Designing an antibody against a Hymenobacter toxin

An aspartate juts from a helix of the target, a RelE/ParE family toxin from a Hymenobacter type II toxin-antitoxin system. In the starting antibody Fv, a light-chain loop curled around it, while the heavy chain covered a nearby aromatic patch. Every structure and outcome here came from computation, and none from an experiment.

Target: MSETARTVNLTETFLDGLAAIQAYQGQAEAAKGRQLSSAIVDFACDVIGAFPHAYPRHHIPQHPDRDYRRAVFRRDYVLIYRVTENEVTFLLIYGARQNPPDTLPE

Starting design: VH: EVQLVQSGAEVKKPGESLRISCKGSGYTFTDAYVEWVRQMPGKGLEWMGDIDPYDGRTTYSPSFQGHVTISADKSISTAYLQWSSLKASDTAMYYCARFEFDGWEREDYWGQGTLVTVSS VL: DIVMTQTPLSLPVTPGEPASISCKSSQSLGSLLGALYFLTWYLQKPGQSPQLLIYWASNRYSGVPDRFSGSGSGTDFTLKISRVEAEDVGVYYCQNLKGGVFTFGQGTKLEIK

Computed backbone of the complex, before any changes:
Amino acid sequence: MSETARTVNLTETFLDGLAAIQAYQGQAEAAKGRQLSSAIVDFACDVIGAFPHAYPRHHIPQHPDRDYRRAVFRRDYVLIYRVTENEVTFLLIYGARQNPPDTLPE
Amino acid sequence: EVQLVQSGAEVKKPGESLRISCKGSGYTFTDAYVEWVRQMPGKGLEWMGDIDPYDGRTTYSPSFQGHVTISADKSISTAYLQWSSLKASDTAMYYCARFEFDGWEREDYWGQGTLVTVSS
Amino acid sequence: DIVMTQTPLSLPVTPGEPASISCKSSQSLGSLLGALYFLTWYLQKPGQSPQLLIYWASNRYSGVPDRFSGSGSGTDFTLKISRVEAEDVGVYYCQNLKGGVFTFGQGTKLEIK
């Protein structure tokens, strides 16, 4: 992996999804929700950020020339992100058992 | 069942070339990295490098950069470790391992090892 | 490269007694928010390939007995065996998974005395 470090961007839509996951998983105990959301952010920044091309391509028909990827955190949460030369941009997160949203933020 | 099966033991002389292999089965070969690890006689484990079989992208430990070549043929689910000119100090056991990207990112399966002996 | 230092290098143990192995890294193996630790433990039994024991510092791999436990944070990590059995003989390695070059510790040889 000896690539130049990329900036990791977390979009508003991704952060909204993360907040919903934190709130839902923290209903009985708020600390568990925070621990989960912290682990997901660390996975995005430090794991995916280190291996941005290791995860499967995610095809978006509206943008066939862009490099979108789909990673799964601990079999439970799907992260959709875009890779460019200088950036990794996290666009969406949702539960692995849910239908993905119909639209993807740019 | 996930398996990594390595090629058989090799006895070589200094200056000869060699390519050893690691064949993965029981999983989608291009979904995981293959890593190579050296263990010199009586010594510990040394990470040599890895390959993404999907596109052939490699990473090498600085200690092995320029001394070995890691490659893969995804059509036959096989990774390779290669020397163009062996040295006696290359005598070692060589392991391959799978680095899985399933949200737990770990080296969960190892090959049986290939013993390479280089002597004059 | 992140240097991984194990202590002790040799660990003779009486069966039924506990054992503890230390692994120290030259740089923090913690993630940005401190929720993850990039440290893995392996056992290499005599004549065998290494086998995964503990990943992400504290998670036991499938089939690993619960007498094995991992702990630690930052630069200091510990593998414990609560009651050593004869089948636990071998060399234990820690490995860094953060630095892009996945360095191993020197190994700790556990022997029954």

Numbering runs sequentially along each chain. Antibody residues are marked heavy-chain or light-chain, and unmarked residues are the toxin's.

The first mutant carried light-chain W56→M, replacing a tryptophan that rested against V47. Under this swap, the predicted interface became far weaker. The antibody could not be placed reliably, perhaps because a thin, flexible methionine cannot stand in for a broad ring.

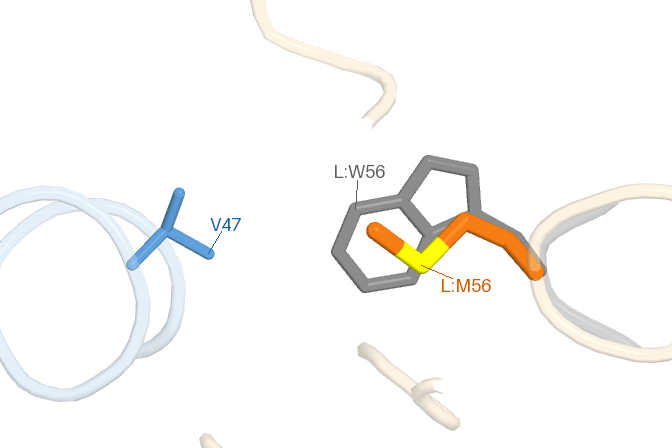
Light-chain W56→M beside V47, overlaid on the earlier pose, with the old side chain gray, the new one orange and the toxin's residues blue. Dashes in these pictures mark polar contacts in a single prediction; some don't hold up in repeat predictions, and the text doesn't count them.

Heavy-chain T59→L changed a threonine that only grazed M1. Predicted binding appeared essentially unaffected, and the starting design remained the incumbent, the best so far. The leucine found no lasting partner, suggesting that it had little to grip at this edge.

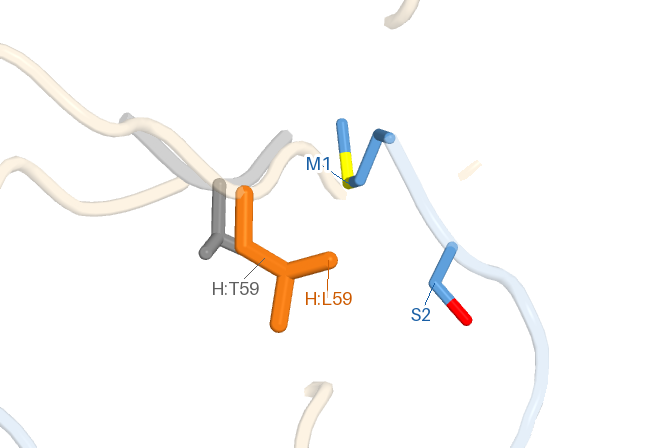
Heavy-chain T59→L near M1 and S2.

Next came light-chain S31→N, A35→Q and G100→M. The serine had hydrogen-bonded to D42 and touched D46. The alanine had lain against S38 and A39, its backbone bonded to D42, while the glycine had no steady contact. Modelled engagement waned sharply, leaving no trustworthy pose. Larger side chains may have crowded the loop around D42, though no single swap can be blamed.

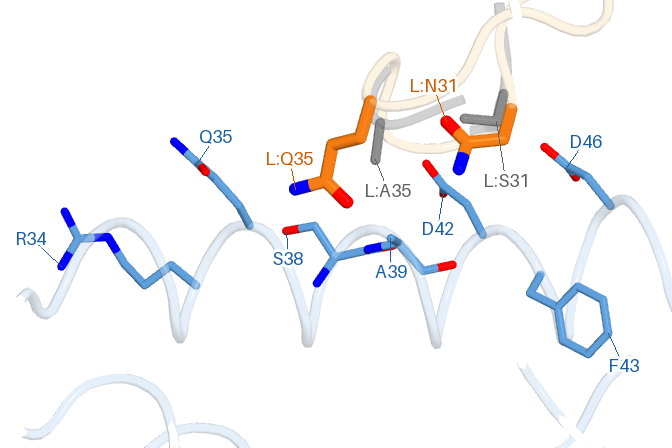
Light-chain S31→N and A35→Q, overlaid on the earlier pose near S38, A39, D42 and D46.

Heavy-chain F101→G removed a ring that pressed on F51, A54 and Y55. The predicted interface became stronger, making this mutant the incumbent. The glycine's backbone hydrogen-bonded to Y55, light-chain W56 reached F73, and heavy-chain W104 left R74. Shedding the ring probably let the loop settle where its backbone could do the work.

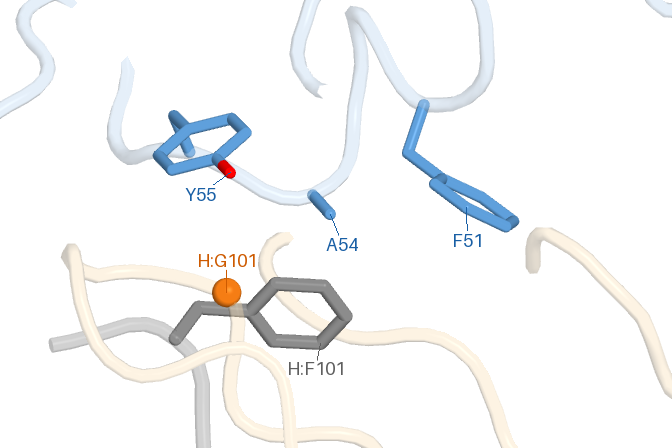
Heavy-chain F101→G with F51, A54 and Y55.

Heavy-chain Y54→F and G103→M were combined with light-chain G34→K. The tyrosine had leaned on H53, the heavy-chain glycine had brushed Y55 and V72, and the light-chain glycine had made a backbone hydrogen bond to D42. Computed binding appeared greatly diminished. No dependable complex emerged. One possibility is that lysine distorted the turn around D42, since glycine permits backbone shapes that other residues resist.

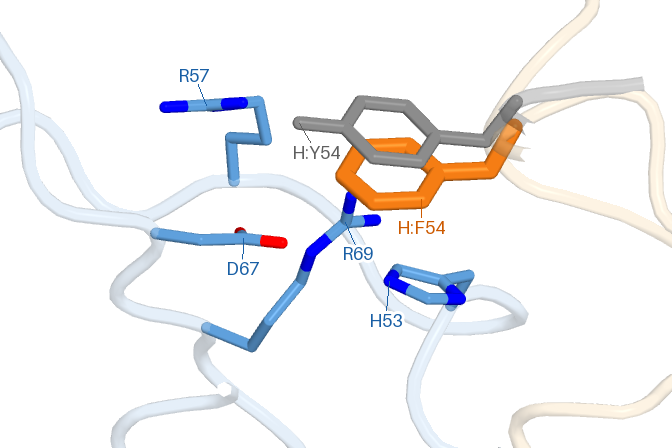
Heavy-chain Y54→F, overlaid on the earlier pose near H53, R57, D67 and R69.

Heavy-chain Y33→A cut back a tyrosine that covered F51 and A54. Predicted engagement fell steeply, and the antibody's position became uncertain. Alanine likely left a hollow over this hydrophobic patch.

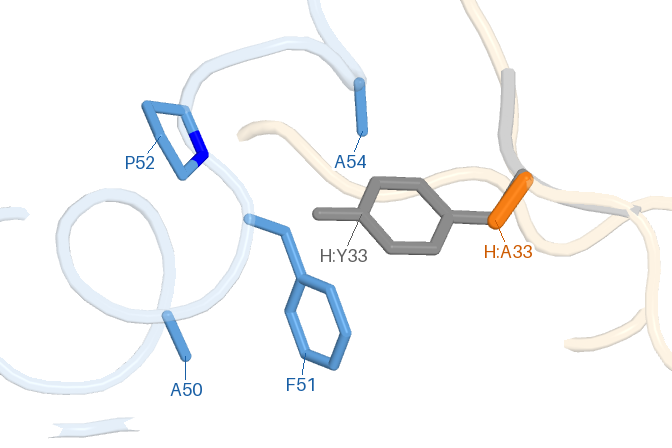
Heavy-chain Y33→A, overlaid on the earlier pose near F51 and A54.

Light-chain L33→S and K98→L followed. The original leucine had nestled among S38, V41 and D42, with a backbone bond to D42, whereas the lysine had no regular partner. The modelled interface became far weaker, with no convincing arrangement of the complex. Lost hydrophobic cover on the helix is a plausible cause, though the swaps were not separated.

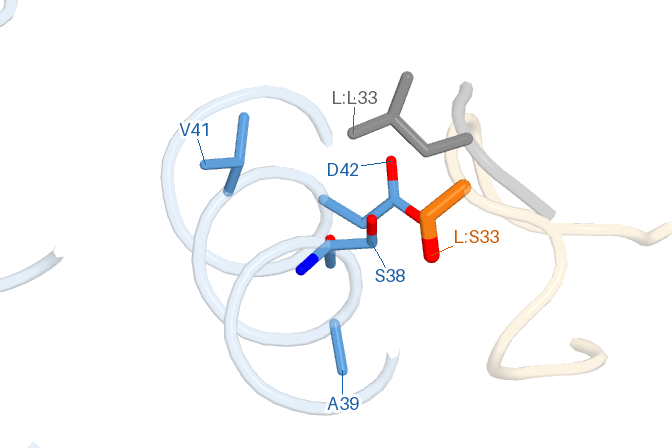
Light-chain L33→S, overlaid on the earlier pose near S38, V41 and D42.

Another mutant paired heavy-chain T58→N, at a position with no steady contact, and light-chain L36→M, whose leucine touched D42 and F43. Predicted binding appeared enhanced, and both swaps entered the incumbent. The methionine kept the same partners, and the asparagine gained none. Heavy-chain Y54 picked up D67 and heavy-chain W104 met F73 and R74, while light-chain A35 lost S38 and light-chain W56 lost F43 and F73. The interface may have resettled, but these contacts offer no clear explanation.

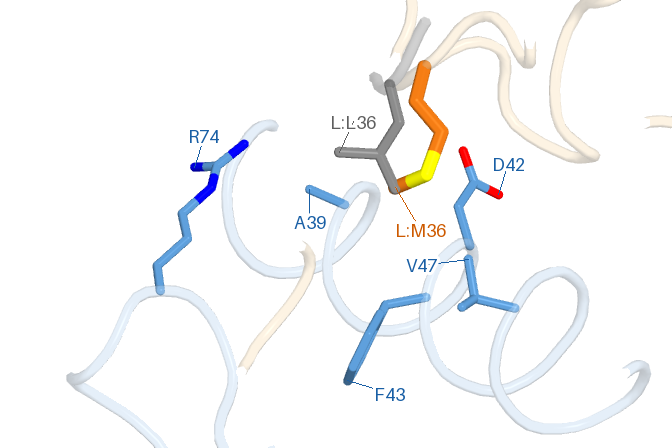
Light-chain L36→M near D42 and F43.

Heavy-chain D50→H and Y54→T arrived with light-chain L32→S. The aspartate had skimmed F51, the tyrosine had contacted H53 and D67, and the leucine had touched C45 while its backbone bonded to D46. Modelled engagement intensified, and all three were carried forward.

The histidine sat against F51, the threonine retained H53, and the serine added a side-chain hydrogen bond to D46. Heavy-chain T30 and A32 gained backbone hydrogen bonds to the toxin's R69 and H53, respectively, and light-chain W56 recovered F43. A ring probably suits F51 better than a charged carboxylate does, and a hydroxyl complements D46, but the credit belongs to the set.

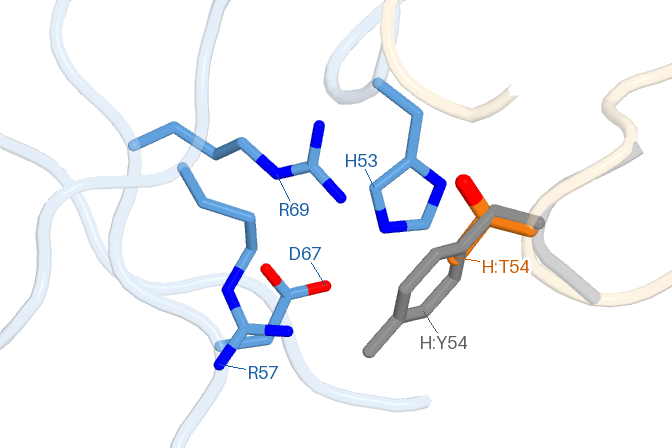
Heavy-chain Y54→T with H53, R57, D67 and R69.

Heavy-chain D31→T and light-chain F38→I came next. The aspartate had formed a salt bridge with R69 and lain against Y55 and P56, and the phenylalanine had covered D46 and V47. The predicted interface became far weaker. Both replacements made only glancing contact, and the backbone bonds from heavy-chain T30 and A32 vanished. Losing the charge pair, the ring or both could account for the drop.

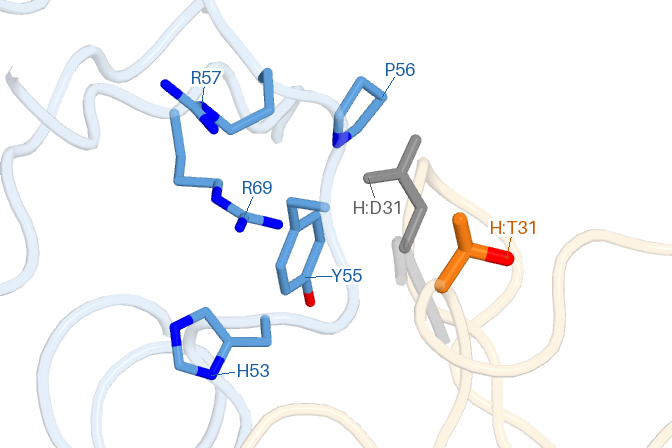
Heavy-chain D31→T near H53, Y55, P56 and R69.

Heavy-chain W104→Q replaced a tryptophan that by now only brushed V72, F73 and R74. Computed binding appeared about the same, so the incumbent stayed. The glutamine made no persistent contact, and the large ring had apparently contributed little.

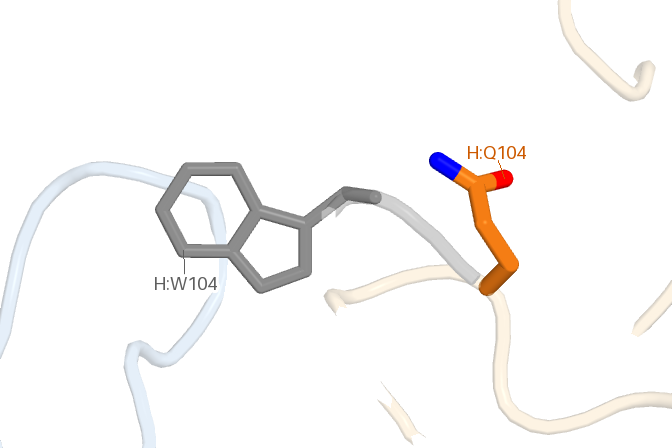
Heavy-chain W104→Q, with the earlier antibody overlaid on the new pose.

Heavy-chain D31→S and light-chain L33→A altered the aspartate paired with R69 and the leucine lying on S38, V41 and D42. Predicted engagement waned greatly. The pose shifted, bringing the serine to R75, while the alanine kept S38, V41 and its backbone bond to D42. Hydrogen bonds formed elsewhere, but heavy-chain T30 and A32 lost theirs and heavy-chain Y33 left F51. The new bonds seemingly could not repay those losses.

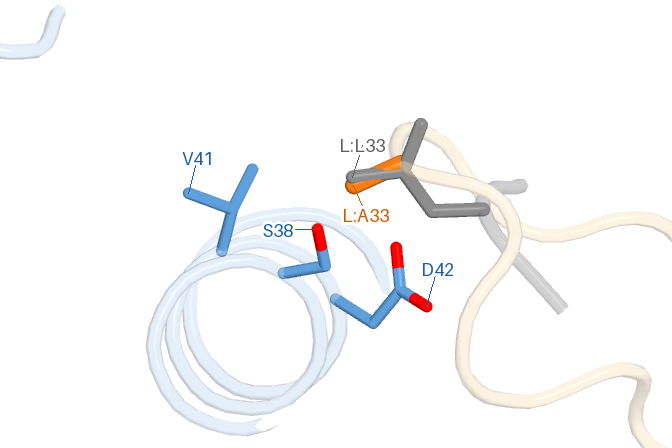
Light-chain L33→A with S38, V41 and D42.

Heavy-chain D52→N and F99→K were joined by light-chain G34→V. The aspartate had hydrogen-bonded to H53, the phenylalanine had rested on F51, and the glycine's backbone had held D42. The modelled interface became far weaker, and no reliable pose remained. A charge beside F51 or a branched residue in the light-chain turn could each have been costly.

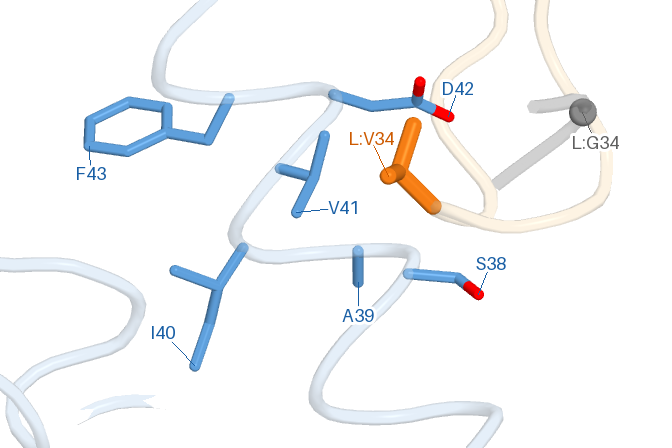
Light-chain G34→V, overlaid on the earlier pose along S38 to F43.

Light-chain S32→L and M36→L restored two starting residues. The serine had bonded to D46, and the methionine had touched D42 and F43. Predicted binding appeared diminished. The leucines lost the side-chain bond to D46 and the contact with F43, suggesting that at least one of these mattered.

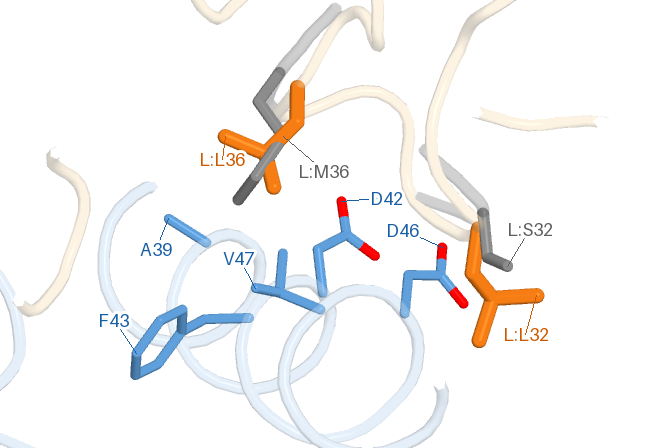
Light-chain S32→L and M36→L near D42, F43 and D46.

Heavy-chain D31→I and T54→Q replaced the salt-bridge partner of R69 and a threonine against H53. Computed engagement waned. The glutamine kept H53 and hydrogen-bonded to R69, but the isoleucine made only faint contacts. Heavy-chain T30 and A32 again lost their bonds, and light-chain M36 left F43. A neutral hydrogen bond was probably a poor substitute for the charge pair.

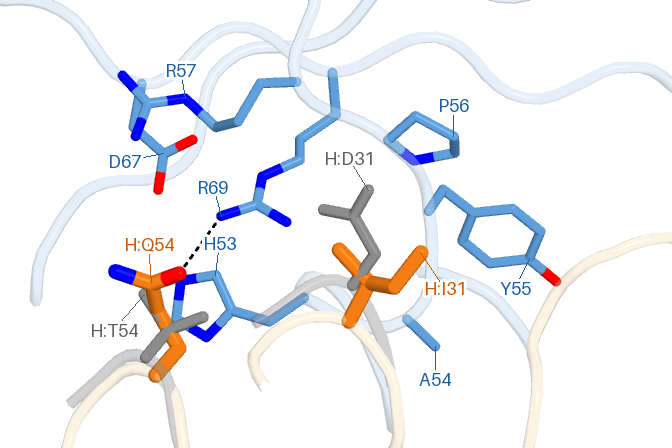
Heavy-chain D31→I and T54→Q near H53, Y55, P56 and R69.

The best design overall carried heavy-chain D50→H, Y54→T, T58→N and F101→G with light-chain L32→S and L36→M. It had a confidently modelled interface and was predicted to bind far better than the start.

Final design: VH: EVQLVQSGAEVKKPGESLRISCKGSGYTFTDAYVEWVRQMPGKGLEWMGHIDPTDGRNTYSPSFQGHVTISADKSISTAYLQWSSLKASDTAMYYCARFEGDGWEREDYWGQGTLVTVSS VL: DIVMTQTPLSLPVTPGEPASISCKSSQSLGSSLGAMYFLTWYLQKPGQSPQLLIYWASNRYSGVPDRFSGSGSGTDFTLKISRVEAEDVGVYYCQNLKGGVFTFGQGTKLEIK

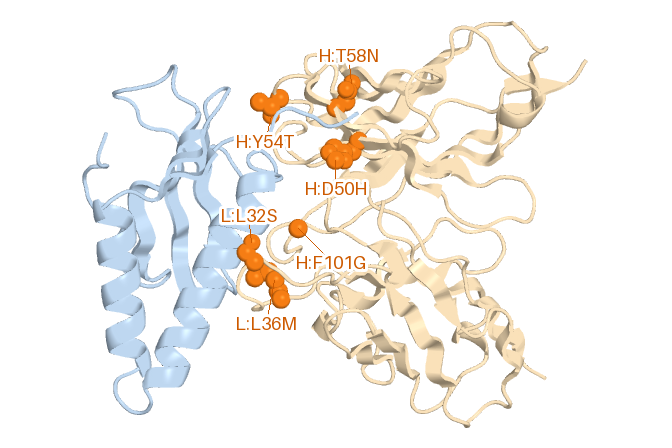
The final complex, with the toxin pale blue, the antibody pale orange and side chains that differ from the start as orange spheres.

Along the toxin's helix, the predictions favored a snug loop, with light-chain S31 and the backbone of light-chain L33, G34 and A35 bonding to D42, and light-chain S32 offering a hydroxyl to D46. Light-chain L33, M36, F38 and W56 supplied hydrophobic cover. Around F51 they favored rings, namely heavy-chain Y33, H50 and F99 and light-chain F102, but preferred glycine to phenylalanine at heavy-chain 101. The favored design also paired acidic heavy-chain D31 with R69 and heavy-chain D52 with H53.

The clearest changes to avoid were the single swaps removing the rings of heavy-chain Y33 and light-chain W56. Neutralizing heavy-chain D31, shrinking light-chain L33 and enlarging light-chain G34 also fared poorly in every prediction, though always alongside other swaps. At heavy-chain 59 and 104, on the rim, the swaps tried made little predicted difference.